# Antibody recognition of a HicA family toxin

The target was a HicA family toxin from a type II toxin-antitoxin system of Bacillota. Its binding site spanned strands, loops and a helical face, mixing nonpolar patches with charged side chains.

Target sequence: MSKIEKLIAKIENYKSGNKIEFSDLEKYLKYSGFKKKKQNGTSHVIFTHDLLDRPFPIPKHGNSVKEVYVKKAVELVEEINYRKEER

Starting antibody Fv: VH: QVQLQESGPGLVKPSQTLSLTCSFSGFSLSEEYEVVGWIRQPSGKGLEWLAHIFWNDKKHYNPSLKSRLTISKDTSKNQVSLKITSVTAADTAVYFCAREGFETAADDSWGQGTLVTVSS VL: DIQMTQSTSSLSASVGDRVTITCRASQSVKMDLNWYQQKPGKAVKLLIYWVVLLYSGVPSRFSGSGSGTDYTLTISSLQQEDFATYFCQQDRRSPWTFGQGTKLEIK

This is the structural model for those sequences.
């Protein structure tokens, strides 16, 4: 398995209690076609995708991310793949 | 600080067009990913989402009301408007506008609402 | 449309009680579930988004849980100011539908 395939498996098979680093989630999102930008006046790193109407902001506090943001990221990637297939 | 306020006619006769205005401060619809929407609540009943308007003028409407709804914005005035045509007694409700929060992707700032009564 | 059902329309409780309010979706809404609080004459307040995240300024006695089609809002120790109506809402698929509300009253 390639490095990116191992990362995808790690993120998409995430189990409660496992620690996911922000940099790993960022790579997963960039591989899935998200673009990164930072909004002024917020601690959030902002990810956008042309097929989504809403941004995905993730708070960056230290090196790890809360489980809810990992799960949401996986759900958004599933939504993107669904929308690609409808084109 | 984000604030929104609704204004409307109070009383509207059946078959007329209901016009509502949301005036807001603390953000602008010229800013990327800003969203304002309208929600209504008939007396003693639940909440019903009506429409959203995005910074890029994209519009979403509740399909059950889509033929009667028009949402628009005036970015220079920090205002969003909603029109509902051909009103009936079923349109009697408190009408709220709300901003979809950037961090939450949910309606995290609401106005206090304005009552509109449809009566002859 | 995704229907959101709050089977209990009214709930009586006393200050200090642990209160649970339930919400069921007609199909999975995954993480796209919010909770709102409404008091008469006041703006509606967001309490919880993405099932479990407390909105800024919401007291820690509020918590959310659930997945798939079944979701709950819990108040661990009810306070006087918590008597209000509570709505769940899904924002997975348009139209963004609300539950009918659960009114929490003083016993």
């Amino acid at each position: 398995m390639s490095k990116i395939e191992k990362l995808i498996a790690k993120i998409e098979n995430y189990k409660s209690g496992n620690k996911i680093e922000f940099s790993d989630l960022e790579k997963y999102l960039k591989y899935s076609g998200f673009k990164k930008k930072k909004q002024n006046g917020t601690s959030h790193v902002i990810f956008t995708h042309d097929l989504l109407d809403r941004p995905f902001p993730i708070p960056k506090h230290g090196n790890s991310v809360k489980e809810v943001y990992v799960k949401k990221a996986v759900e958004l990637v599933e939504e993107i793949n669904y929308r690609k297939e409808e084109r | 600080q984000v604030q929104l306020q609704e204004s409307g006619p109070g009383l509207v006769k059946p078959s007329q067009t209901l016009s509502l205005t949301c005036s807001f401060s603390g953000f602008s619809l010229s800013e990327e990913y800003e969203v304002v929407g309208w929600i209504r609540q008939p007396s003693g009943k639940g909440l019903e989402w009506l429409a959203h308007i995005f910074w890029n003028d994209k519009k979403h409407y509740n399909p059950s009301l889509k033929s009667r709804l028009t949402i628009s914005k005036d970015t220079s005035k920090n205002q969003v408007s909603l029109k509902i045509t051909s009103v009936t007694a079923a349109d009697t409700a408190v009408y709220f506008c709300a901003r979809e929060g950037f961090e939450t992707a949910a309606d995290d700032s609401w106005g206090q609402g304005t009552l509109v009564t449809v009566s002859s | 449309d995704i229907q959101m059902t709050q089977s209990t329309s009214s709930l009586s409780a006393s200050v200090g009680d642990r209160v649970t309010i339930t919400c069921r979706a007609s199909q999975s809404v995954k993480m796209d579930l919010n909770w709102y609080q409404q008091k008469p004459g006041k703006a509606v307040k967001l309490l919880i988004y993405w099932v479990v995240l407390l909105y800024s300024g919401v007291p820690s006695r509020f918590s959310g849980s659930g997945s798939g089609t079944d979701y709950t809002l819990t108040i661990s120790s009810l306070q006087q100011e918590d008597f209000a109506t509570y709505f769940c809402q899904q924002d997975r698929r348009s139209p963004w539908t609300f539950g009918q509300g659960t009114k929490l009253e003083i016993k």

Numbering is sequential along each chain, and antibody residues are marked heavy or light. All structures and binding effects were computed, not measured, and may be mistaken. Each step was compared with the baseline, the best design up to that point.

## Step 1: heavy F54N + K58H

Heavy F54N + K58H was predicted to be strongly deleterious. Heavy Phe54 had rested against target Asp53, while heavy Lys58 formed a salt bridge with it. Losing that grip may have mattered, but the variant could not be placed reliably. The starting design remained the baseline.

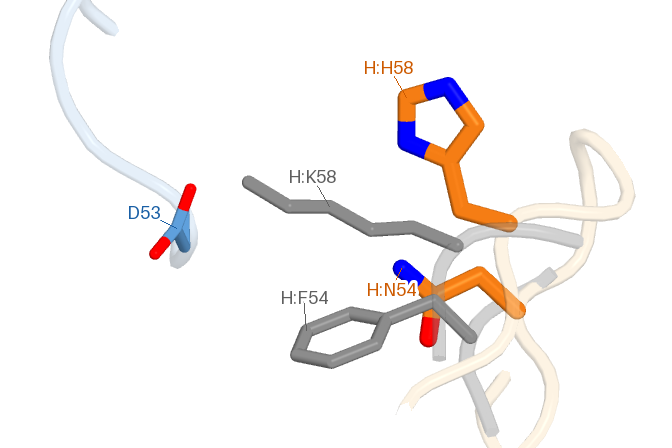
Heavy F54N + K58H near target Asp53, with old side chains gray, new ones orange and target residues blue. These views use one predicted model apiece and draw its polar contacts as dashes; the text goes by what most predictions agree on, which may be fewer bonds.

## Step 2: light M31N + W50F

With light M31N + W50F, the antibody was predicted to bind worse. Light Met31 had touched target Val68, Lys71 and Glu75, and light Trp50 had covered target Phe56, Val68, Tyr69 and Lys72. Both replacements offered less nonpolar surface, a plausible cost, although the new binding geometry was uncertain.

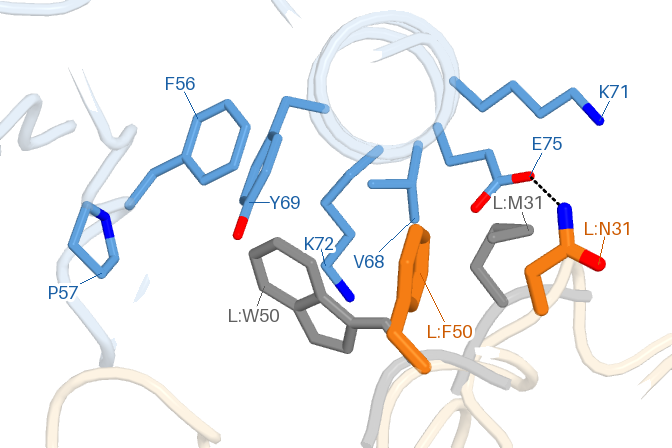
Light M31N + W50F with target Phe56, Val68, Tyr69, Lys71, Lys72 and Glu75.

## Step 3: light Y49D

The light Y49D variant was expected to be a much weaker binder. Light Tyr49, a framework residue, had only grazed target Tyr69, and no dependable model of the new complex emerged. So slight a contact did not explain the loss.

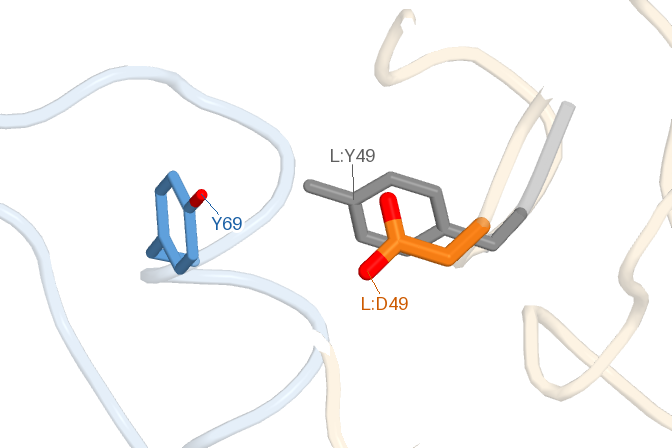
Light Y49D beside target Tyr69.

## Step 4: heavy Y33F + A105L

For heavy Y33F + A105L, the predicted effect was strongly positive. Heavy Phe33 kept the tyrosine's contacts with target Thr48 and Pro55 and added Lys37 and Ile46. Where heavy Ala105 had scarcely reached target Arg54, leucine lay against Arg54, Pro55 and Pro57, with a backbone hydrogen bond to Arg54.

Fuller nonpolar packing probably outweighed the loss of light Met31's backbone hydrogen bond to target Glu75. Both changes entered the baseline.

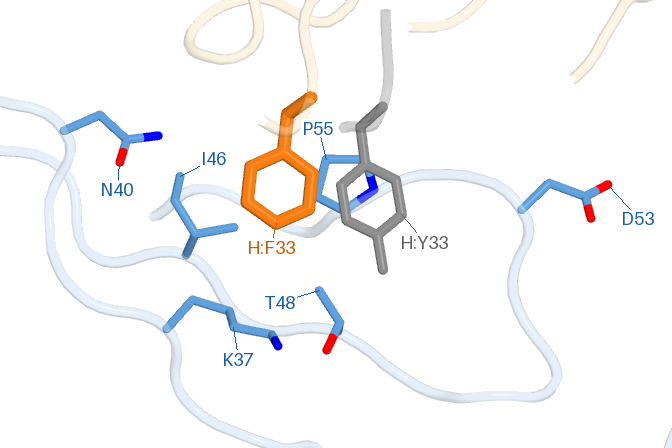
Heavy Y33F among target Lys37, Ile46, Thr48 and Pro55.

## Step 5: heavy E103D

Heavy E103D was predicted to be deleterious. Both acids touched target His44, but only glutamate hydrogen-bonded to target Thr42. Since the charge was unchanged, aspartate's shorter reach was the likely cause.

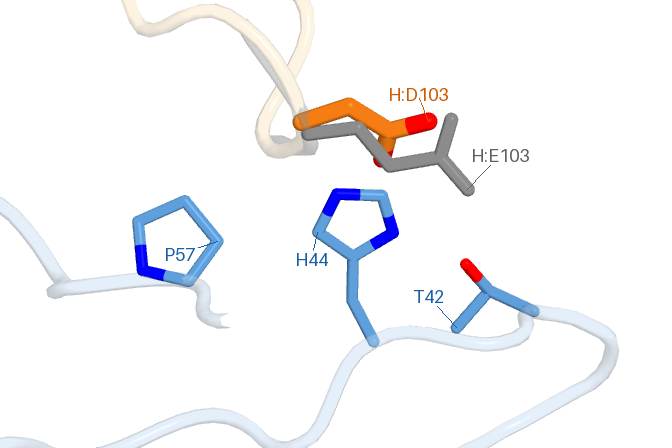
Heavy E103D with target Thr42, His44 and Pro57.

## Step 6: heavy E103N + L105D

The predicted effect of heavy E103N + L105D was negative. Heavy Asn103 stayed against target His44 but lacked the bond to Thr42. Heavy Asp105 still touched target Arg54, yet lost the backbone hydrogen bond and both proline contacts. A short acid seemed a poor match for those nonpolar rings, though either change could have been responsible.

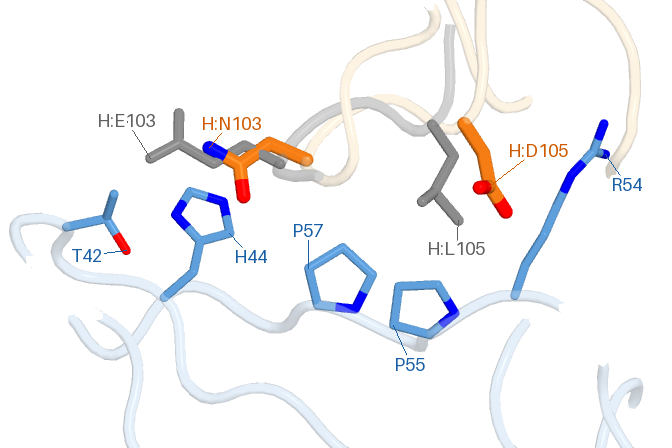
Heavy E103N + L105D with target Thr42, His44, Arg54, Pro55 and Pro57.

## Step 7: light R93E

Light R93E was predicted to be neutral and was not kept. Light Arg93 had paired with target Glu79 while lying near the positive Arg83, whereas glutamate made no lasting contact. Removing an attraction and a repulsion together may have left the balance unchanged.

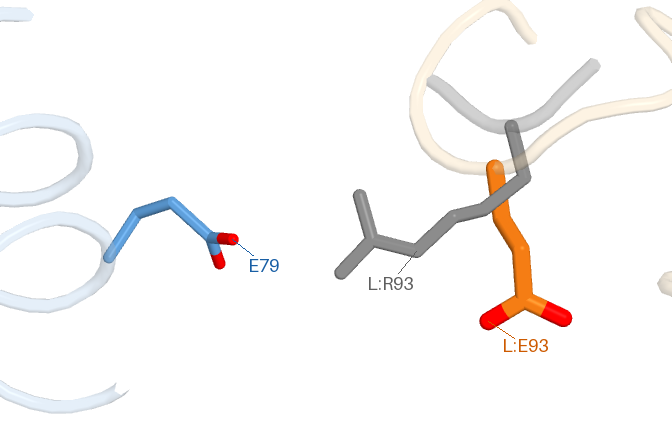
Light R93E near target Glu79.

## Step 8: heavy F33Y

The reversion heavy F33Y was expected to give a weaker binder. Tyrosine retained target Ile46, Thr48 and Pro55 but lost Lys37. This isolated a contribution from heavy Phe33 in step 4 and suggested that the patch accommodated the extra hydroxyl poorly.

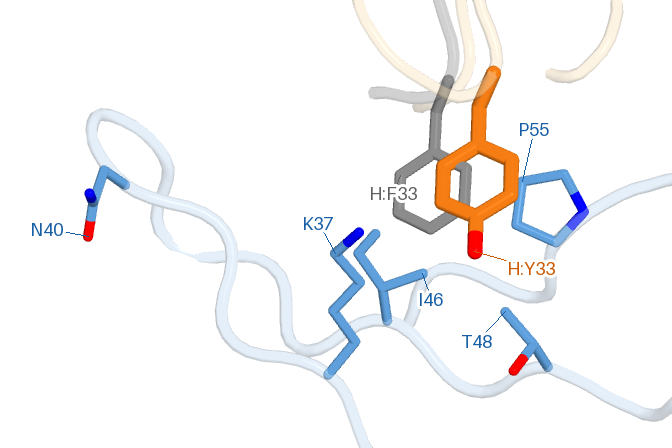
Heavy F33Y among target Lys37, Ile46, Thr48 and Pro55.

## Step 9: heavy L105M + light D32E

The heavy L105M + light D32E variant was predicted to bind far worse. Methionine preserved leucine's packing but not its backbone bond to target Arg54. Light Glu32 kept the salt bridge to target Lys72 while bringing negative charge near Glu75. Elsewhere, heavy Glu32 lost its bridge to target Lys37. Any of these could have contributed.

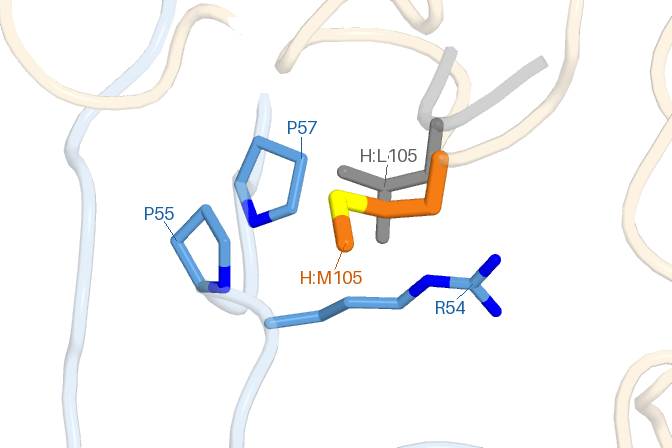
Heavy L105M against target Arg54, Pro55 and Pro57.

## Step 10: light K30G + M31L

Light K30G + M31L was predicted to be beneficial. Glycine largely gave up lysine's contact with target Glu75. Leucine kept methionine's contacts with target Val68, Lys71 and Glu75, added Lys72 and restored the backbone bond to Glu75, which also gained a salt bridge from light Arg92. The pair apparently fitted the helix more closely, and both changes were carried forward.

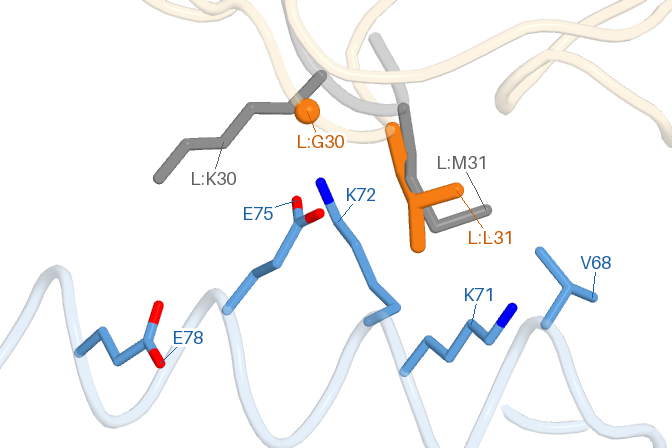
Light K30G + M31L with target Val68, Lys71, Lys72, Glu75 and Glu78.

## Step 11: heavy E100W + light L53M

Heavy E100W + light L53M left predicted binding about the same, and the baseline stood. Tryptophan exchanged glutamate's salt bridge to target Arg54 for packing and a backbone hydrogen bond, while heavy Leu105 lost its own bond and proline contacts. Methionine touched target Val68 and Tyr69 as light Leu53 had. Gains and losses may have cancelled.

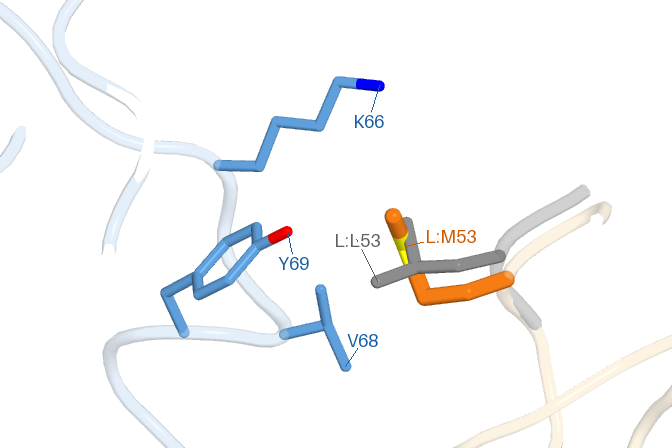
Light L53M beside target Lys66, Val68 and Tyr69.

## Step 12: heavy E32D + light D32S

The predicted effect of heavy E32D + light D32S was neutral, and neither was retained. Heavy Asp32 lost the salt bridge to target Lys37. Light Ser32 replaced an attraction to target Lys72 and a repulsion from Glu75 with hydrogen bonds to both. Added heavy-chain contacts with target Asp53 may also have compensated.

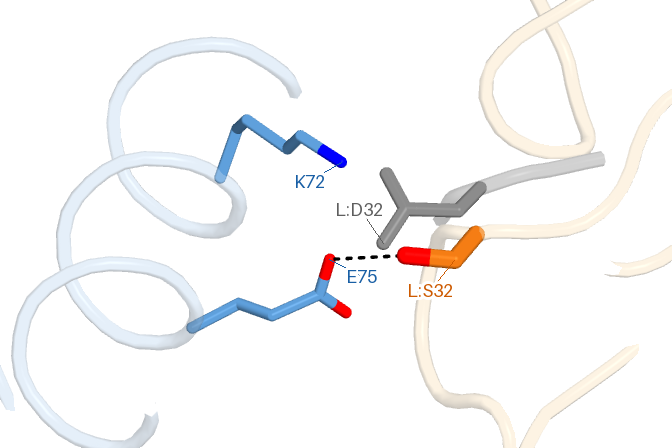
Light D32S with target Lys72 and Glu75.

## Step 13: heavy A106Q + light R93H

Heavy A106Q + light R93H was expected to yield a weaker binder. Alanine had brushed target Arg54 and arginine had bridged to Glu79, but neither replacement held a contact. Heavy Leu105 also lost target Arg54, and heavy Phe102 lost target Ile46. Given step 7, disturbance of this heavy-chain loop seemed the likelier explanation.

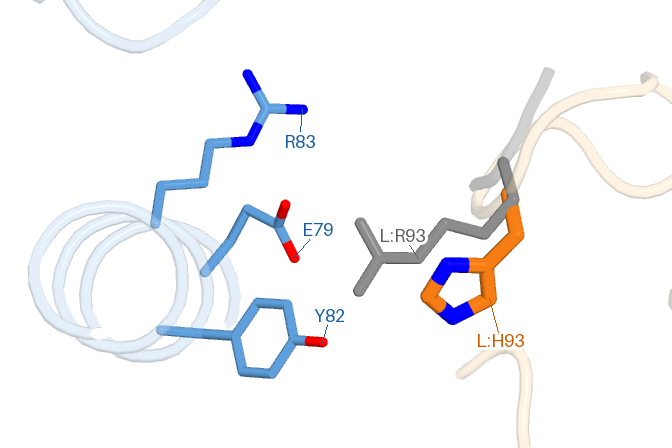
Light R93H near target Glu79, Tyr82 and Arg83.

## Step 14: heavy F54K

With heavy F54K, the antibody was predicted to bind better. In the baseline, phenylalanine only skimmed target Asp53 and Arg54. Lysine formed a salt bridge with Asp53 and a hydrogen bond to its backbone, although heavy His60 lost contact with it. A long, positive side chain apparently suited this loop aspartate, and the change joined the baseline.

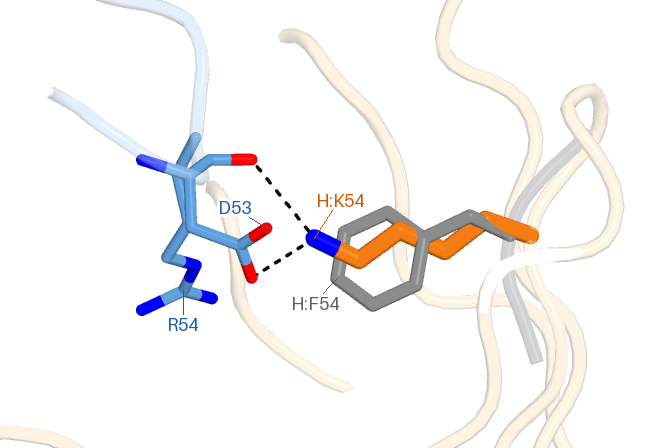
Heavy F54K beside target Asp53 and Arg54.

## Step 15: heavy K58S + light G30N

Heavy K58S + light G30N was predicted to be neutral and was set aside. Serine lost the bridge to target Asp53, perhaps tolerably with heavy Lys54 present. Asparagine hydrogen-bonded to target Glu75, which glycine had hardly reached, but light Leu31 lost its hold on that residue.

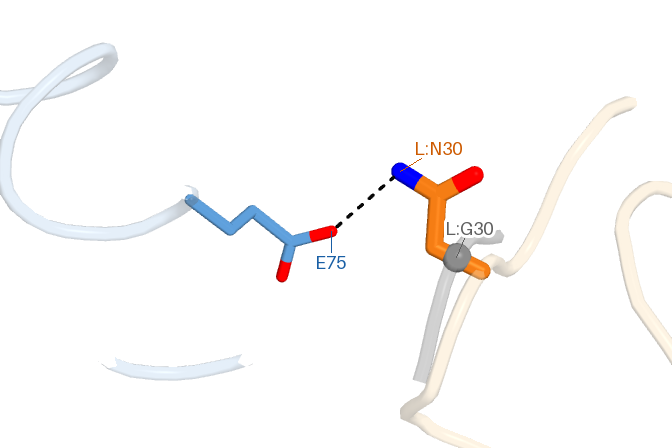
Light G30N beside target Glu75.

## Step 16: heavy F33I

The heavy F33I variant was expected to bind about as well as the baseline, which stayed unchanged. Isoleucine kept target Lys37 and Pro55, lost Ile46 and Thr48, and gained a backbone bond to Gln39. Heavy Glu32 traded its bridge to target Lys37 for hydrogen bonds with Asn40. New polar contacts plausibly offset the reduced packing.

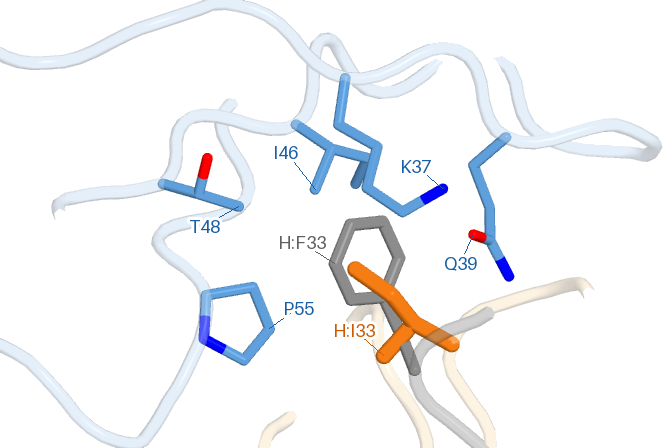
Heavy F33I among target Lys37, Gln39, Ile46, Thr48 and Pro55.

## Heavy Y33F + F54K + A105L with light K30G + M31L

The best design was that of step 14. It was expected to be a much stronger binder than the start, and its interface was modelled with confidence.

Final sequence: VH: QVQLQESGPGLVKPSQTLSLTCSFSGFSLSEEFEVVGWIRQPSGKGLEWLAHIKWNDKKHYNPSLKSRLTISKDTSKNQVSLKITSVTAADTAVYFCAREGFETLADDSWGQGTLVTVSS VL: DIQMTQSTSSLSASVGDRVTITCRASQSVGLDLNWYQQKPGKAVKLLIYWVVLLYSGVPSRFSGSGSGTDYTLTISSLQQEDFATYFCQQDRRSPWTFGQGTKLEIK

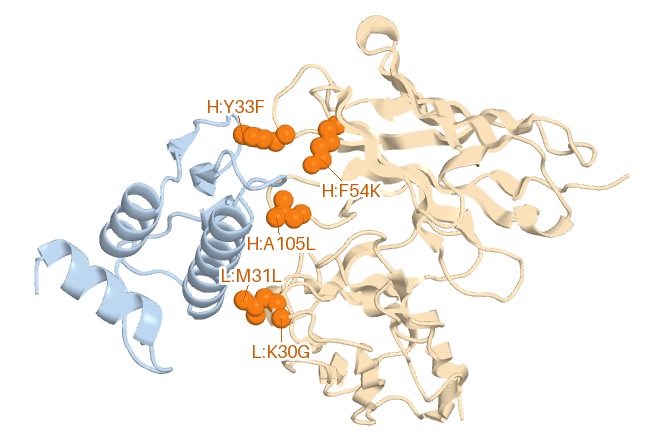
The final complex, with the target pale blue, the antibody pale orange and side chains differing from the start as orange spheres.

## What the predictions favored

On the heavy chain, the predictions favored nonpolar side chains over the target's strands and Pro55: phenylalanine or isoleucine rather than tyrosine at 33, and probably leucine at 105, though it was never tested alone. Around these, they favored lysine at heavy 54 for target Asp53 and glutamate at heavy 103 to reach target Thr42. Heavy Phe102 covered target Ile46, while heavy Glu100 and light Asp91 paired with target Arg54.

On the light chain, the favored design met the helix with leucine at 31, alongside glycine at 30, and tryptophan at 50. Aspartate or serine served at light 32, and the salt bridge from light 93 appeared dispensable.

The predictions argued against shortening heavy Glu103 or replacing light Tyr49 with aspartate. Less certainly, because these came in pairs, they disfavored asparagine at heavy 54 with histidine at 58, aspartate or methionine at heavy 105, glutamine at heavy 106, glutamate at light 32, and less nonpolar surface at light 31 and 50.